User: Which surface does this nanobody cover on its target, a SET domain-containing protein-lysine N-methyltransferase from an Alphaproteobacteria bacterium?

Target: MLLVPTQVRPSSIQGLGLFSTAPIAKGTITWTFNPHFDLVFTVAQVEAMPPIQKALLRHHGYLSTALGKFVFCVDDARFWNHSSDCNNGEILLPGEIEASNVALRDIAAGEELTVDYRTFDGKDSDAGASWLTR

Starting nanobody: QVQLVESGGGLVQAGGSLRLSCGASGTTDDFFLMGWYRQASGKQRELVASILNSGRPSYADSVKGRFTISRDNAKNTVYLQMNSLKPEDTAVYYCKAVDISDNKVYDYWGQGTQVTVSS

Modelled complex:
Amino acid sequence: MLLVPTQVRPSSIQGLGLFSTAPIAKGTITWTFNPHFDLVFTVAQVEAMPPIQKALLRHHGYLSTALGKFVFCVDDARFWNHSSDCNNGEILLPGEIEASNVALRDIAAGEELTVDYRTFDGKDSDAGASWLTR
Amino acid sequence: QVQLVESGGGLVQAGGSLRLSCGASGTTDDFFLMGWYRQASGKQRELVASILNSGRPSYADSVKGRFTISRDNAKNTVYLQMNSLKPEDTAVYYCKAVDISDNKVYDYWGQGTQVTVSS
């Protein structure tokens, strides 16, 4: 679940991206997993999905190693692009199972929000692409 | 290189008190988060208390009202005041620090200090 104001715009990285509409200070928590807001699927549920829904999850979702489950963000967080030169990192806050996103530096209004997610080399070989893993 | 060193552990009778300290060296940065975890023999490591650089504390339910976390940012030191100690508090206590620098999140752990509470 997003915790900062954003908008979706064309990205110079790829496709659509997630952009801040306000200044964000270093150390601000920008995203957190909310089990009452974000969708969660077991491995068995994903394996049973029709190809079109599985493709949507592969494009916008991620595999959580901490939960052992797939996560789909229902808000604009699903447009978060990945970059090795990113402005957000992972942080496990006290008492959390799933990591949150934290601003690694001050982020200007209008700047694209980016993270560096690990890829998942799972046994699902649909389209030959690896799952995004967190 | 950042190093965390715990002190203040030892043997204490039930109902007694101890004060743990964790000093950091190898950095001048204020840590985003400092905290204490504990691991009893045969158990998983668990959160005891944490404190943000703002001074906002958080506690495990099992220690609320008995333990107090504080920090001295000028010394890069975190403290755990442990009062009304119980045998169930017997564990190795580990200091943790989280730094946000060089566009990364860094976790640091101390070596641990033993706390033993006898009946």
């Amino acid at each position: 679940m997003l915790l900062v104001p954003t908008q979706v715009r064309p990205s110079s990285i790829q496709g659509l991206g997630l952009f801040s509409t306000a200044p964000i200070a270093k150390g601000t928590i920008t995203w957190t997993f909310n089990p009452h807001f974000d969708l969660v699927f077991t491995v068995a549920q994903v394996e049973a999905m029709p190809p079109i829904q599985k493709a949507l999850l592969r494009h916008h979702g991620y595999l959580s190693t901490a939960l052992g489950k797939f996560v789909f963000c229902v808000d604009d967080a699903r447009f978060w692009n990945h970059s090795s030169d990113c402005n957000n990192g992972e942080i496990l806050l006290p008492g959390e199972i799933e990591a949150s996103n934290v601003a690694l530096r001050d982020i200007a209004a209008g700047e694209e929000l980016t993270v560096d997610y690990r890829t998942f080399d799972g046994k699902d070989s649909d389209a030959g692409a690896s799952w995004l893993t967190r | 290189q950042v190093q965390l060193v715990e002190s203040g552990g030892g043997l204490v009778q039930a109902g007694g008190s101890l004060r743990l300290s964790c000093g950091a060296s190898g950095t001048t940065d204020d840590f985003f988060l400092m905290g204490w975890y504990r691991q009893a023999s045969g158990k998983q490591r668990e959160l005891v208390a944490s404190i943000l650089n703002s001074g906002r504390p958080s506690y495990a339910d099992s220690v609320k009202g008995r333990f107090t976390i504080s920090r001295d940012n000028a010394k890069n030191t975190v403290y755990l005041q442990m009062n009304s100690l119980k045998p169930e508090d017997t564990a190795v206590y580990y200091c943790k620090a989280v730094d946000i620098s060089d566009n990364k999140v860094y976790d640091y752990w101390g070596q641990g200090t033993q706390v033993t509470v006898s009946s």

Advisor: It covers a largely nonpolar patch of strands and loops. With each chain numbered sequentially, the binder's Phe32, Val98 and Val105 meet target Ile91, its Leu33, Leu47 and Ser50 meet target Pro94, and its Ile100 lies against target Lys26, Val102 and Leu104. All structures and outcomes here are computed, so experiments might disagree.

User: Judge the binder with Phe32→Leu and Leu33→Ala: does binding drop?

Advisor: Yes, it is predicted to drop. In CDR1, Leu32 keeps phenylalanine's contacts with target Gly27 and Ile91, but Ala33 no longer reaches target Pro94, and binder Val105 leaves Ile91. Smaller side chains probably bury less nonpolar surface. The starting nanobody remains the parent sequence, the best so far.

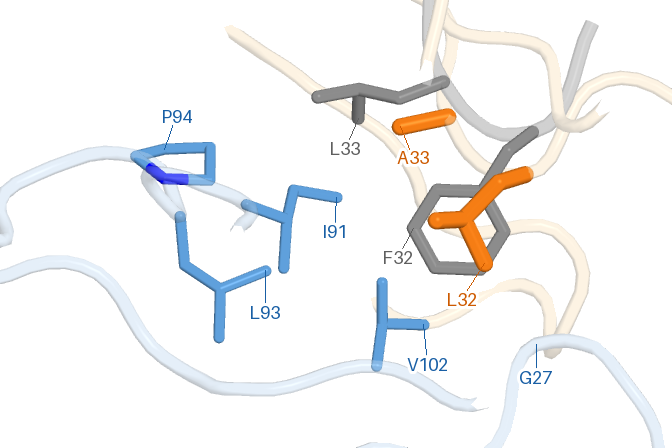
Phe32→Leu and Leu33→Ala near target Gly27, Ile91 and Pro94, with old side chains gray, new ones orange and target residues blue. Throughout, dashed lines are the polar contacts of just the one model drawn; the text counts only contacts that most of the models share.

User: After Phe32→Ser alone, does it bind more or less avidly?

Advisor: Far less avidly, the prediction suggests, with no reliable placement on the target. A small, polar serine presumably cannot replace the ring covering target Gly27 and Ile91.

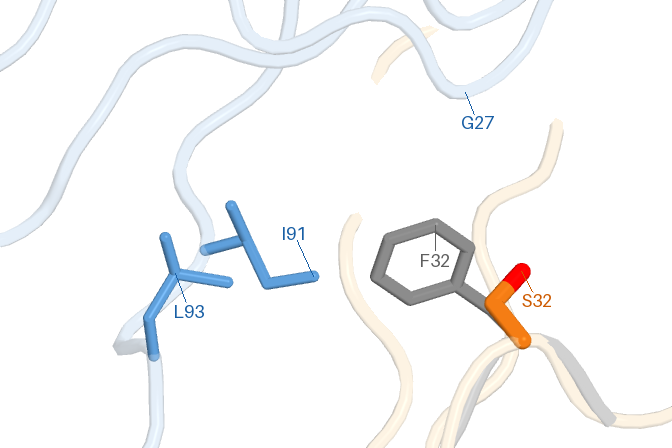
Phe32→Ser, overlaid on the parent's pose, near target Gly27 and Ile91.

User: Would Phe32→Tyr with Ser50→Thr improve our hit?

Advisor: No, a large predicted setback, and the binding position becomes uncertain. Tyrosine brings a hydroxyl toward target Gly27 and Ile91, while threonine adds a methyl in CDR2 beside target Pro94. Either could crowd a close fit.

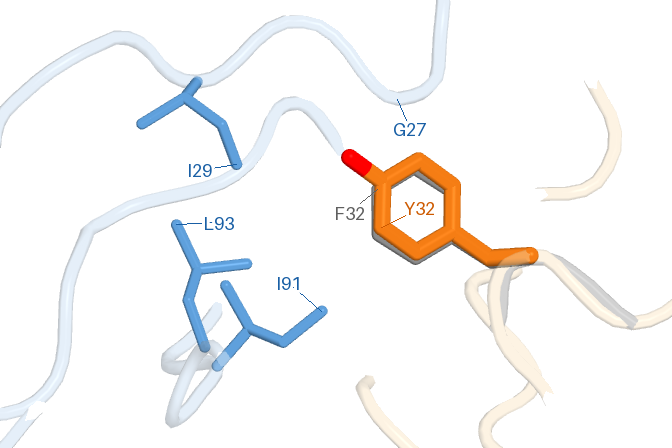
Phe32→Tyr, overlaid on the parent's pose, near target Gly27, Ile29 and Ile91.

User: Does it bind better with Val98→Phe and Val105→His?

Advisor: No, much worse in the prediction, with no convincing complex. Both CDR3 valines rest on target Ile91 in the parent sequence, and rings may be too bulky there.

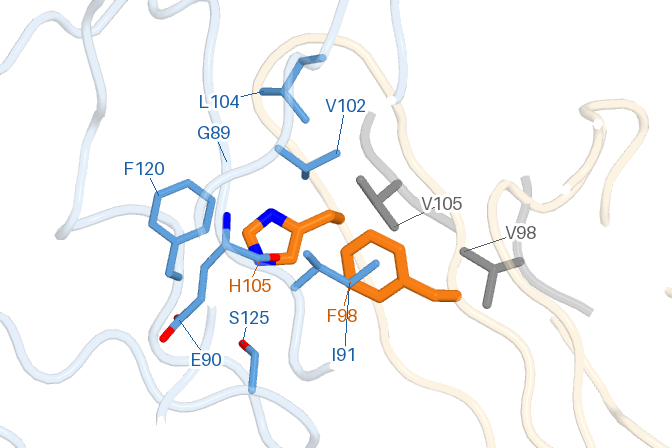
Val98→Phe and Val105→His near target Glu90, Ile91 and Val102.

User: Is the design with Leu33→Ile and Val98→Lys expected to keep, gain or lose binding?

Advisor: It is expected to lose a great deal, and its orientation is unresolved. Isoleucine keeps the residue facing target Pro94 nonpolar, whereas lysine brings charge to the greasy target Ile91. Lysine is the likelier culprit, though this pair cannot establish that.

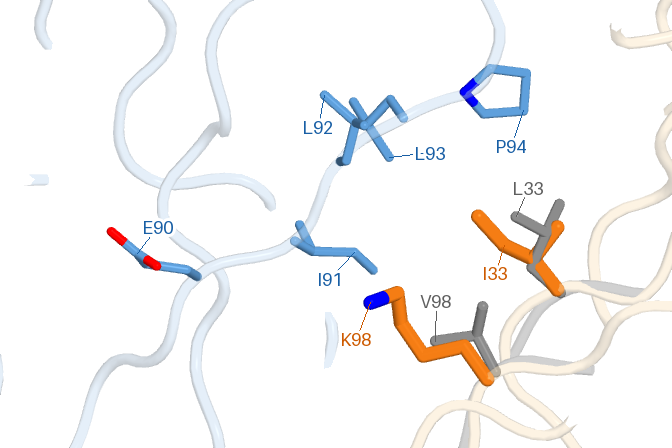
Leu33→Ile and Val98→Lys, overlaid on the parent's pose, near target Ile91 and Pro94.

User: Is binding enhanced by Phe32→Tyr with Leu33→Phe?

Advisor: No, predicted binding is sharply diminished, without a dependable fit. Both swaps enlarge CDR1 where it meets target Gly27, Ile91 and Pro94. Tyr32 has fared badly in both pairings, which casts suspicion on its hydroxyl without isolating it.

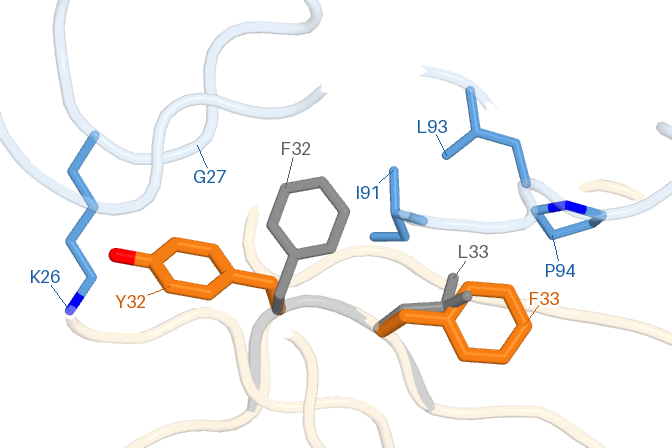
Phe32→Tyr and Leu33→Phe, overlaid on the parent's pose, near target Gly27, Ile91 and Pro94.

User: Judge Ile100→Met with Val105→Ile: does binding drop?

Advisor: Yes, steeply in the prediction, leaving the placement in doubt. Binder Ile100 hydrogen-bonds through its backbone to target Lys26 and nestles against Lys26, Val102 and Leu104, while binder Val105 touches target Ile91. Both replacements are nonpolar, so shape probably matters too.

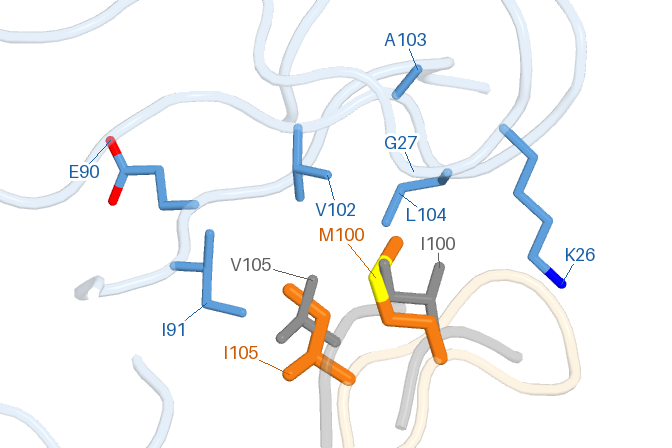
Ile100→Met and Val105→Ile near target Lys26, Ile91, Val102 and Leu104.

User: After Ile100→Trp and Asn103→Leu, is binding more or less avid?

Advisor: Much less avid, as modelled, and no clear arrangement emerges. Tryptophan may overfill Ile100's niche by target Val102 and Leu104. Leucine also removes the polar amide of binder Asn103, which only brushes target Leu104 and Arg105.

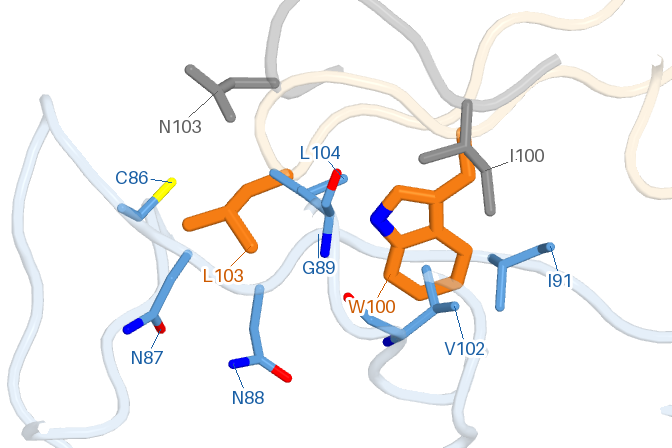
Ile100→Trp and Asn103→Leu, overlaid on the parent's pose, near target Cys86, Val102 and Leu104.

User: Would Lys104→Leu improve our hit?

Advisor: No, a major predicted setback, with no trustworthy complex. The binder's Lys104 merely grazes the target's Leu104, so contacts don't explain this. Its charge may matter, or it may support the shape of CDR3.

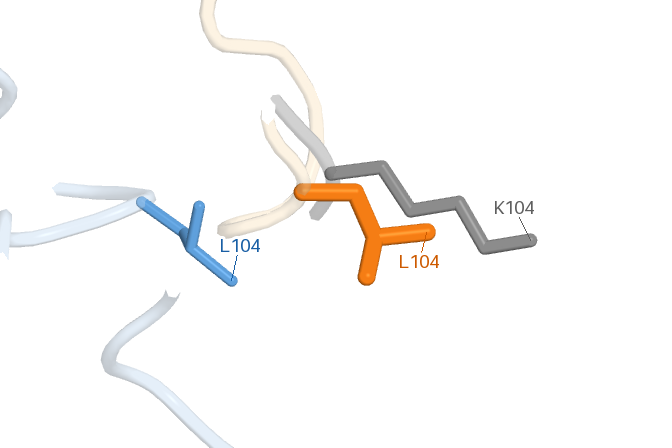
Binder Lys104→Leu, overlaid on the parent's pose, near target Leu104.

User: Does it bind better with Lys104→Arg and Asp107→Asn?

Advisor: Yes, it is predicted to bind better, and this becomes the parent sequence. Binder Arg104 still only skims target Leu104, and position 107 has no lasting target contact before or after. Binder Val105 gains contact with target Gly89, so CDR3 may settle differently. The pair keeps a positive charge and removes a negative one, but neither swap can be credited alone.

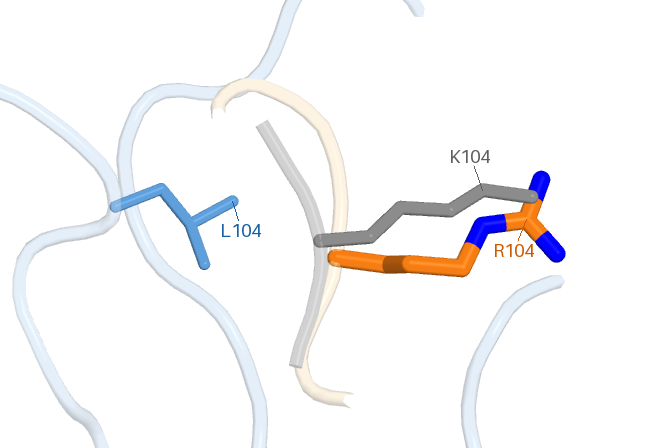
Binder Lys104→Arg near target Leu104.

User: Is Leu33→Ile alone expected to keep, gain or lose binding?

Advisor: It is expected to keep about the same binding, so Leu33 stays. Isoleucine rests on target Pro94 just as leucine does. That tolerance points further toward Lys98 as the trouble in the earlier pairing.

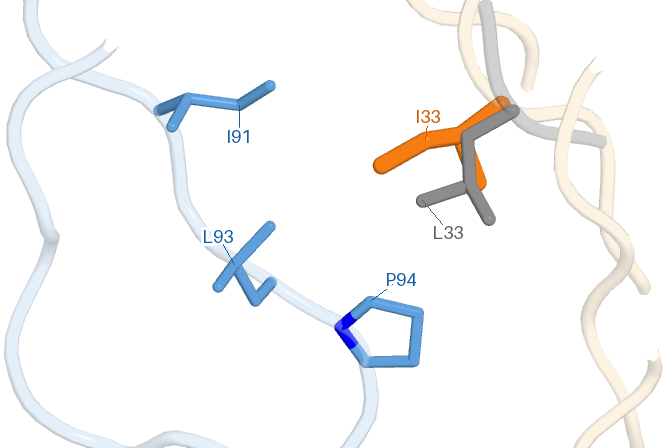
Leu33→Ile near target Ile91, Leu93 and Pro94.

User: Is binding enhanced by Val98→Asp with Arg104→Lys?

Advisor: No, it is greatly diminished in the prediction, and the complex becomes uncertain. Lysine restores the starting residue at the fringe by target Leu104. Aspartate seems the likelier problem, because burying a carboxylate against target Ile91 would be costly.

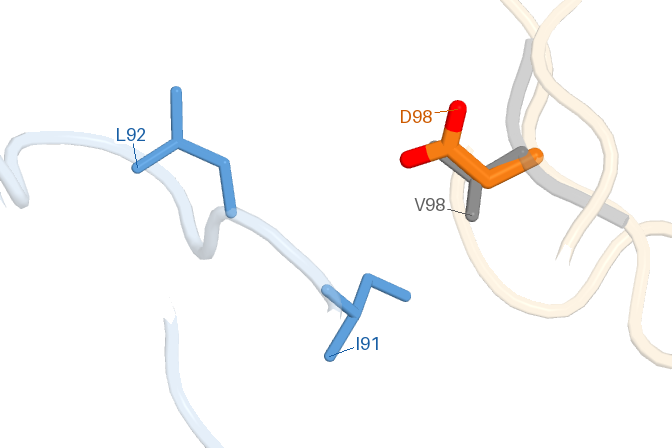
Val98→Asp near target Ile91 and Leu92.

User: Judge Ile100→Leu with Val105→Leu: does binding drop?

Advisor: Yes, predicted binding falls heavily, with no settled position. In the parent sequence, Ile100 fits against target Lys26, Val102 and Leu104, and Val105 against target Gly89 and Glu90. Leucine branches farther from the backbone than either, which could disturb the fit or the loop's shape.

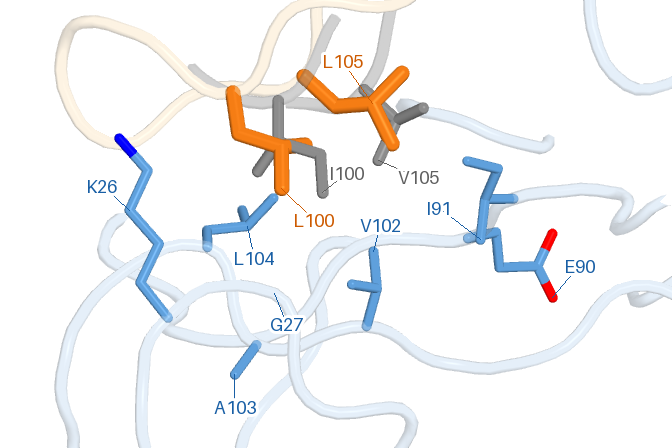
Ile100→Leu and Val105→Leu near target Lys26, Glu90, Val102 and Leu104.

User: After Leu52→Tyr, does it bind more or less avidly?

Advisor: More avidly, by the prediction, and the swap joins the parent sequence. Leu52 in CDR2 has no consistent target contact, whereas tyrosine reaches target Pro94. Aromatic faces pair well with proline rings, which plausibly explains the gain.

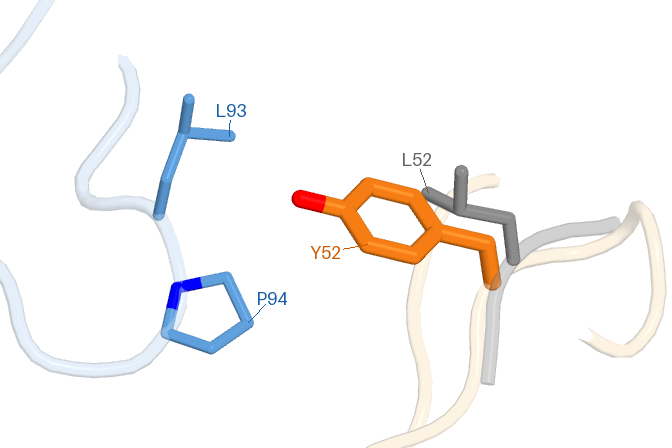
Leu52→Tyr near target Leu93 and Pro94.

User: Would Ser50→Leu with Asn103→Met improve our hit?

Advisor: No, a severe predicted setback, without a credible placement. Binder Ser50 already touches target Pro94 and may have no room to grow. Methionine replaces a polar amide lying loosely by target Cys86 and Leu104. Either could be responsible.

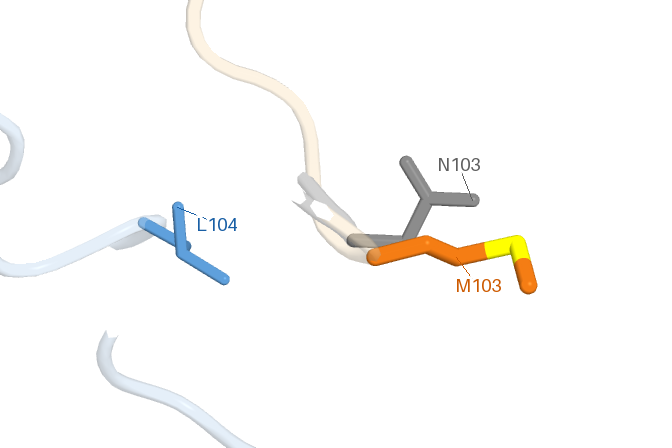
Asn103→Met near target Leu104.

User: Does it bind better with Ser58→Tyr and Ser101→Ala?

Advisor: Yes, better as modelled, and both enter the parent sequence. In CDR2, Ser58 hardly reaches target Pro94, but tyrosine lies against Pro94 and Gly95. In CDR3, Ala101 gives up serine's faint contact with target Leu104, while binder Asn103 now presses on that leucine and hydrogen-bonds to the backbone of target Cys86. Binder Asp102 loses a backbone hydrogen bond with target Arg105, and binder Val105 loses contact with target Ile91. The new ring is an appealing explanation, but the swaps are not tested separately.

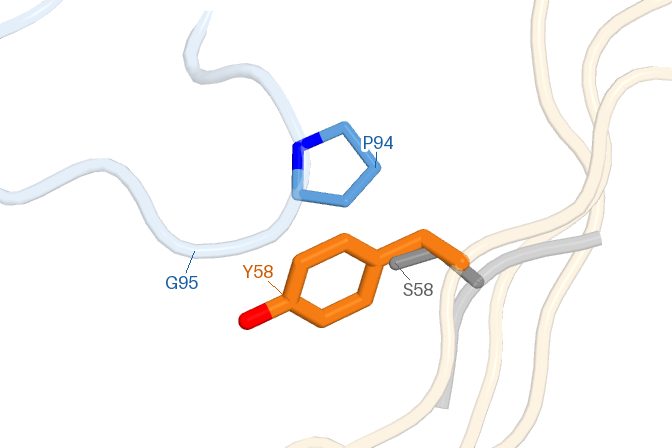
Ser58→Tyr near target Pro94 and Gly95.

User: Is the design with Tyr52→Arg and Asn103→Ser expected to keep, gain or lose binding?

Advisor: It is expected to lose much of it, with no well-defined complex. Arginine replaces the ring on target Pro94 with a flexible, charged chain, and serine may be too short to copy asparagine's bond to target Cys86.

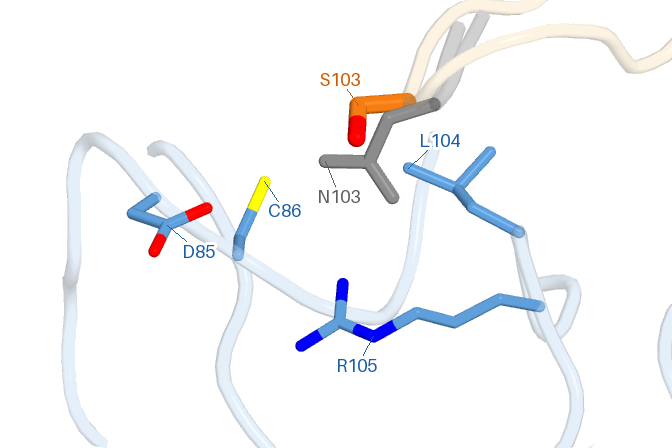
Asn103→Ser, overlaid on the parent's pose, near target Cys86 and Leu104.

User: Is binding enhanced by Tyr58→Asn with Ile100→Val?

Advisor: No, it is predicted to be diminished. Asn58 keeps target Pro94 but loses Gly95. Val100 retains the backbone hydrogen bond to target Lys26 and contacts with target Val102 and Leu104, but no longer packs against Lys26. Binder Asn103 also lets go of target Cys86 and Leu104. A new salt bridge from binder Asp102 to target Lys26, and contact between binder Val105 and target Glu90, apparently do not compensate.

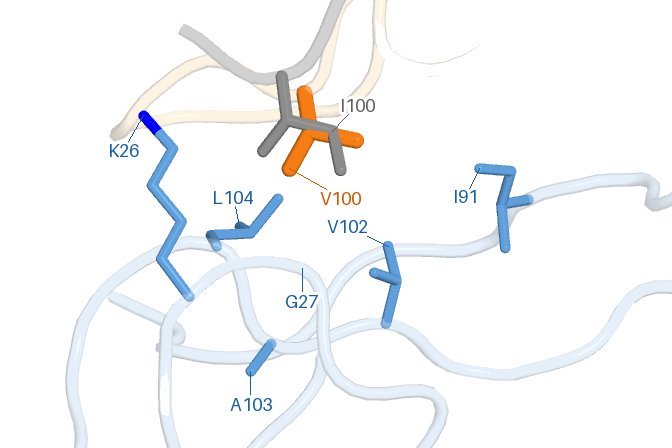
Ile100→Val near target Lys26, Val102 and Leu104.

User: Which design is best overall, and what does this target want?

Advisor: The best carries Leu52→Tyr, Ser58→Tyr, Ser101→Ala, Lys104→Arg and Asp107→Asn. It is predicted to bind far better than the starting nanobody, with a confidently modelled interface.

Its sequence: QVQLVESGGGLVQAGGSLRLSCGASGTTDDFFLMGWYRQASGKQRELVASIYNSGRPYYADSVKGRFTISRDNAKNTVYLQMNSLKPEDTAVYYCKAVDIADNRVYNYWGQGTQVTVSS

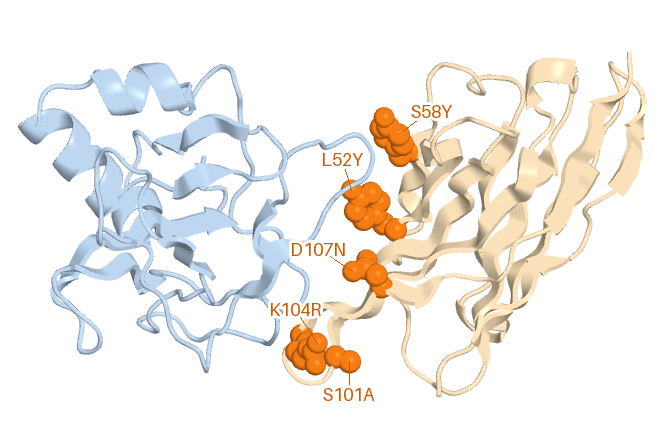
The whole final complex, with the target pale blue, the binder pale orange and side chains that differ from the start as orange spheres.

The predictions favor surrounding target Pro94 with the binder's aromatic Tyr52 and Tyr58, small Ser50, Leu47, and leucine or isoleucine at 33. They favor keeping binder Phe32 and Val98 on target Ile91, with compact Val105 nearby. Binder Ile100 suits the niche formed by target Lys26, Val102 and Leu104, and binder Asn103 offers an amide to the backbone of target Cys86. Binder position 104 appears to prefer a positive side chain.

They disfavor serine at binder position 32 and leucine at 104. With less certainty, because these swaps come in pairs, they also argue against Tyr32, charge at 98, extra bulk at 50, 98 or 105, and replacing Ile100 or Asn103, even conservatively.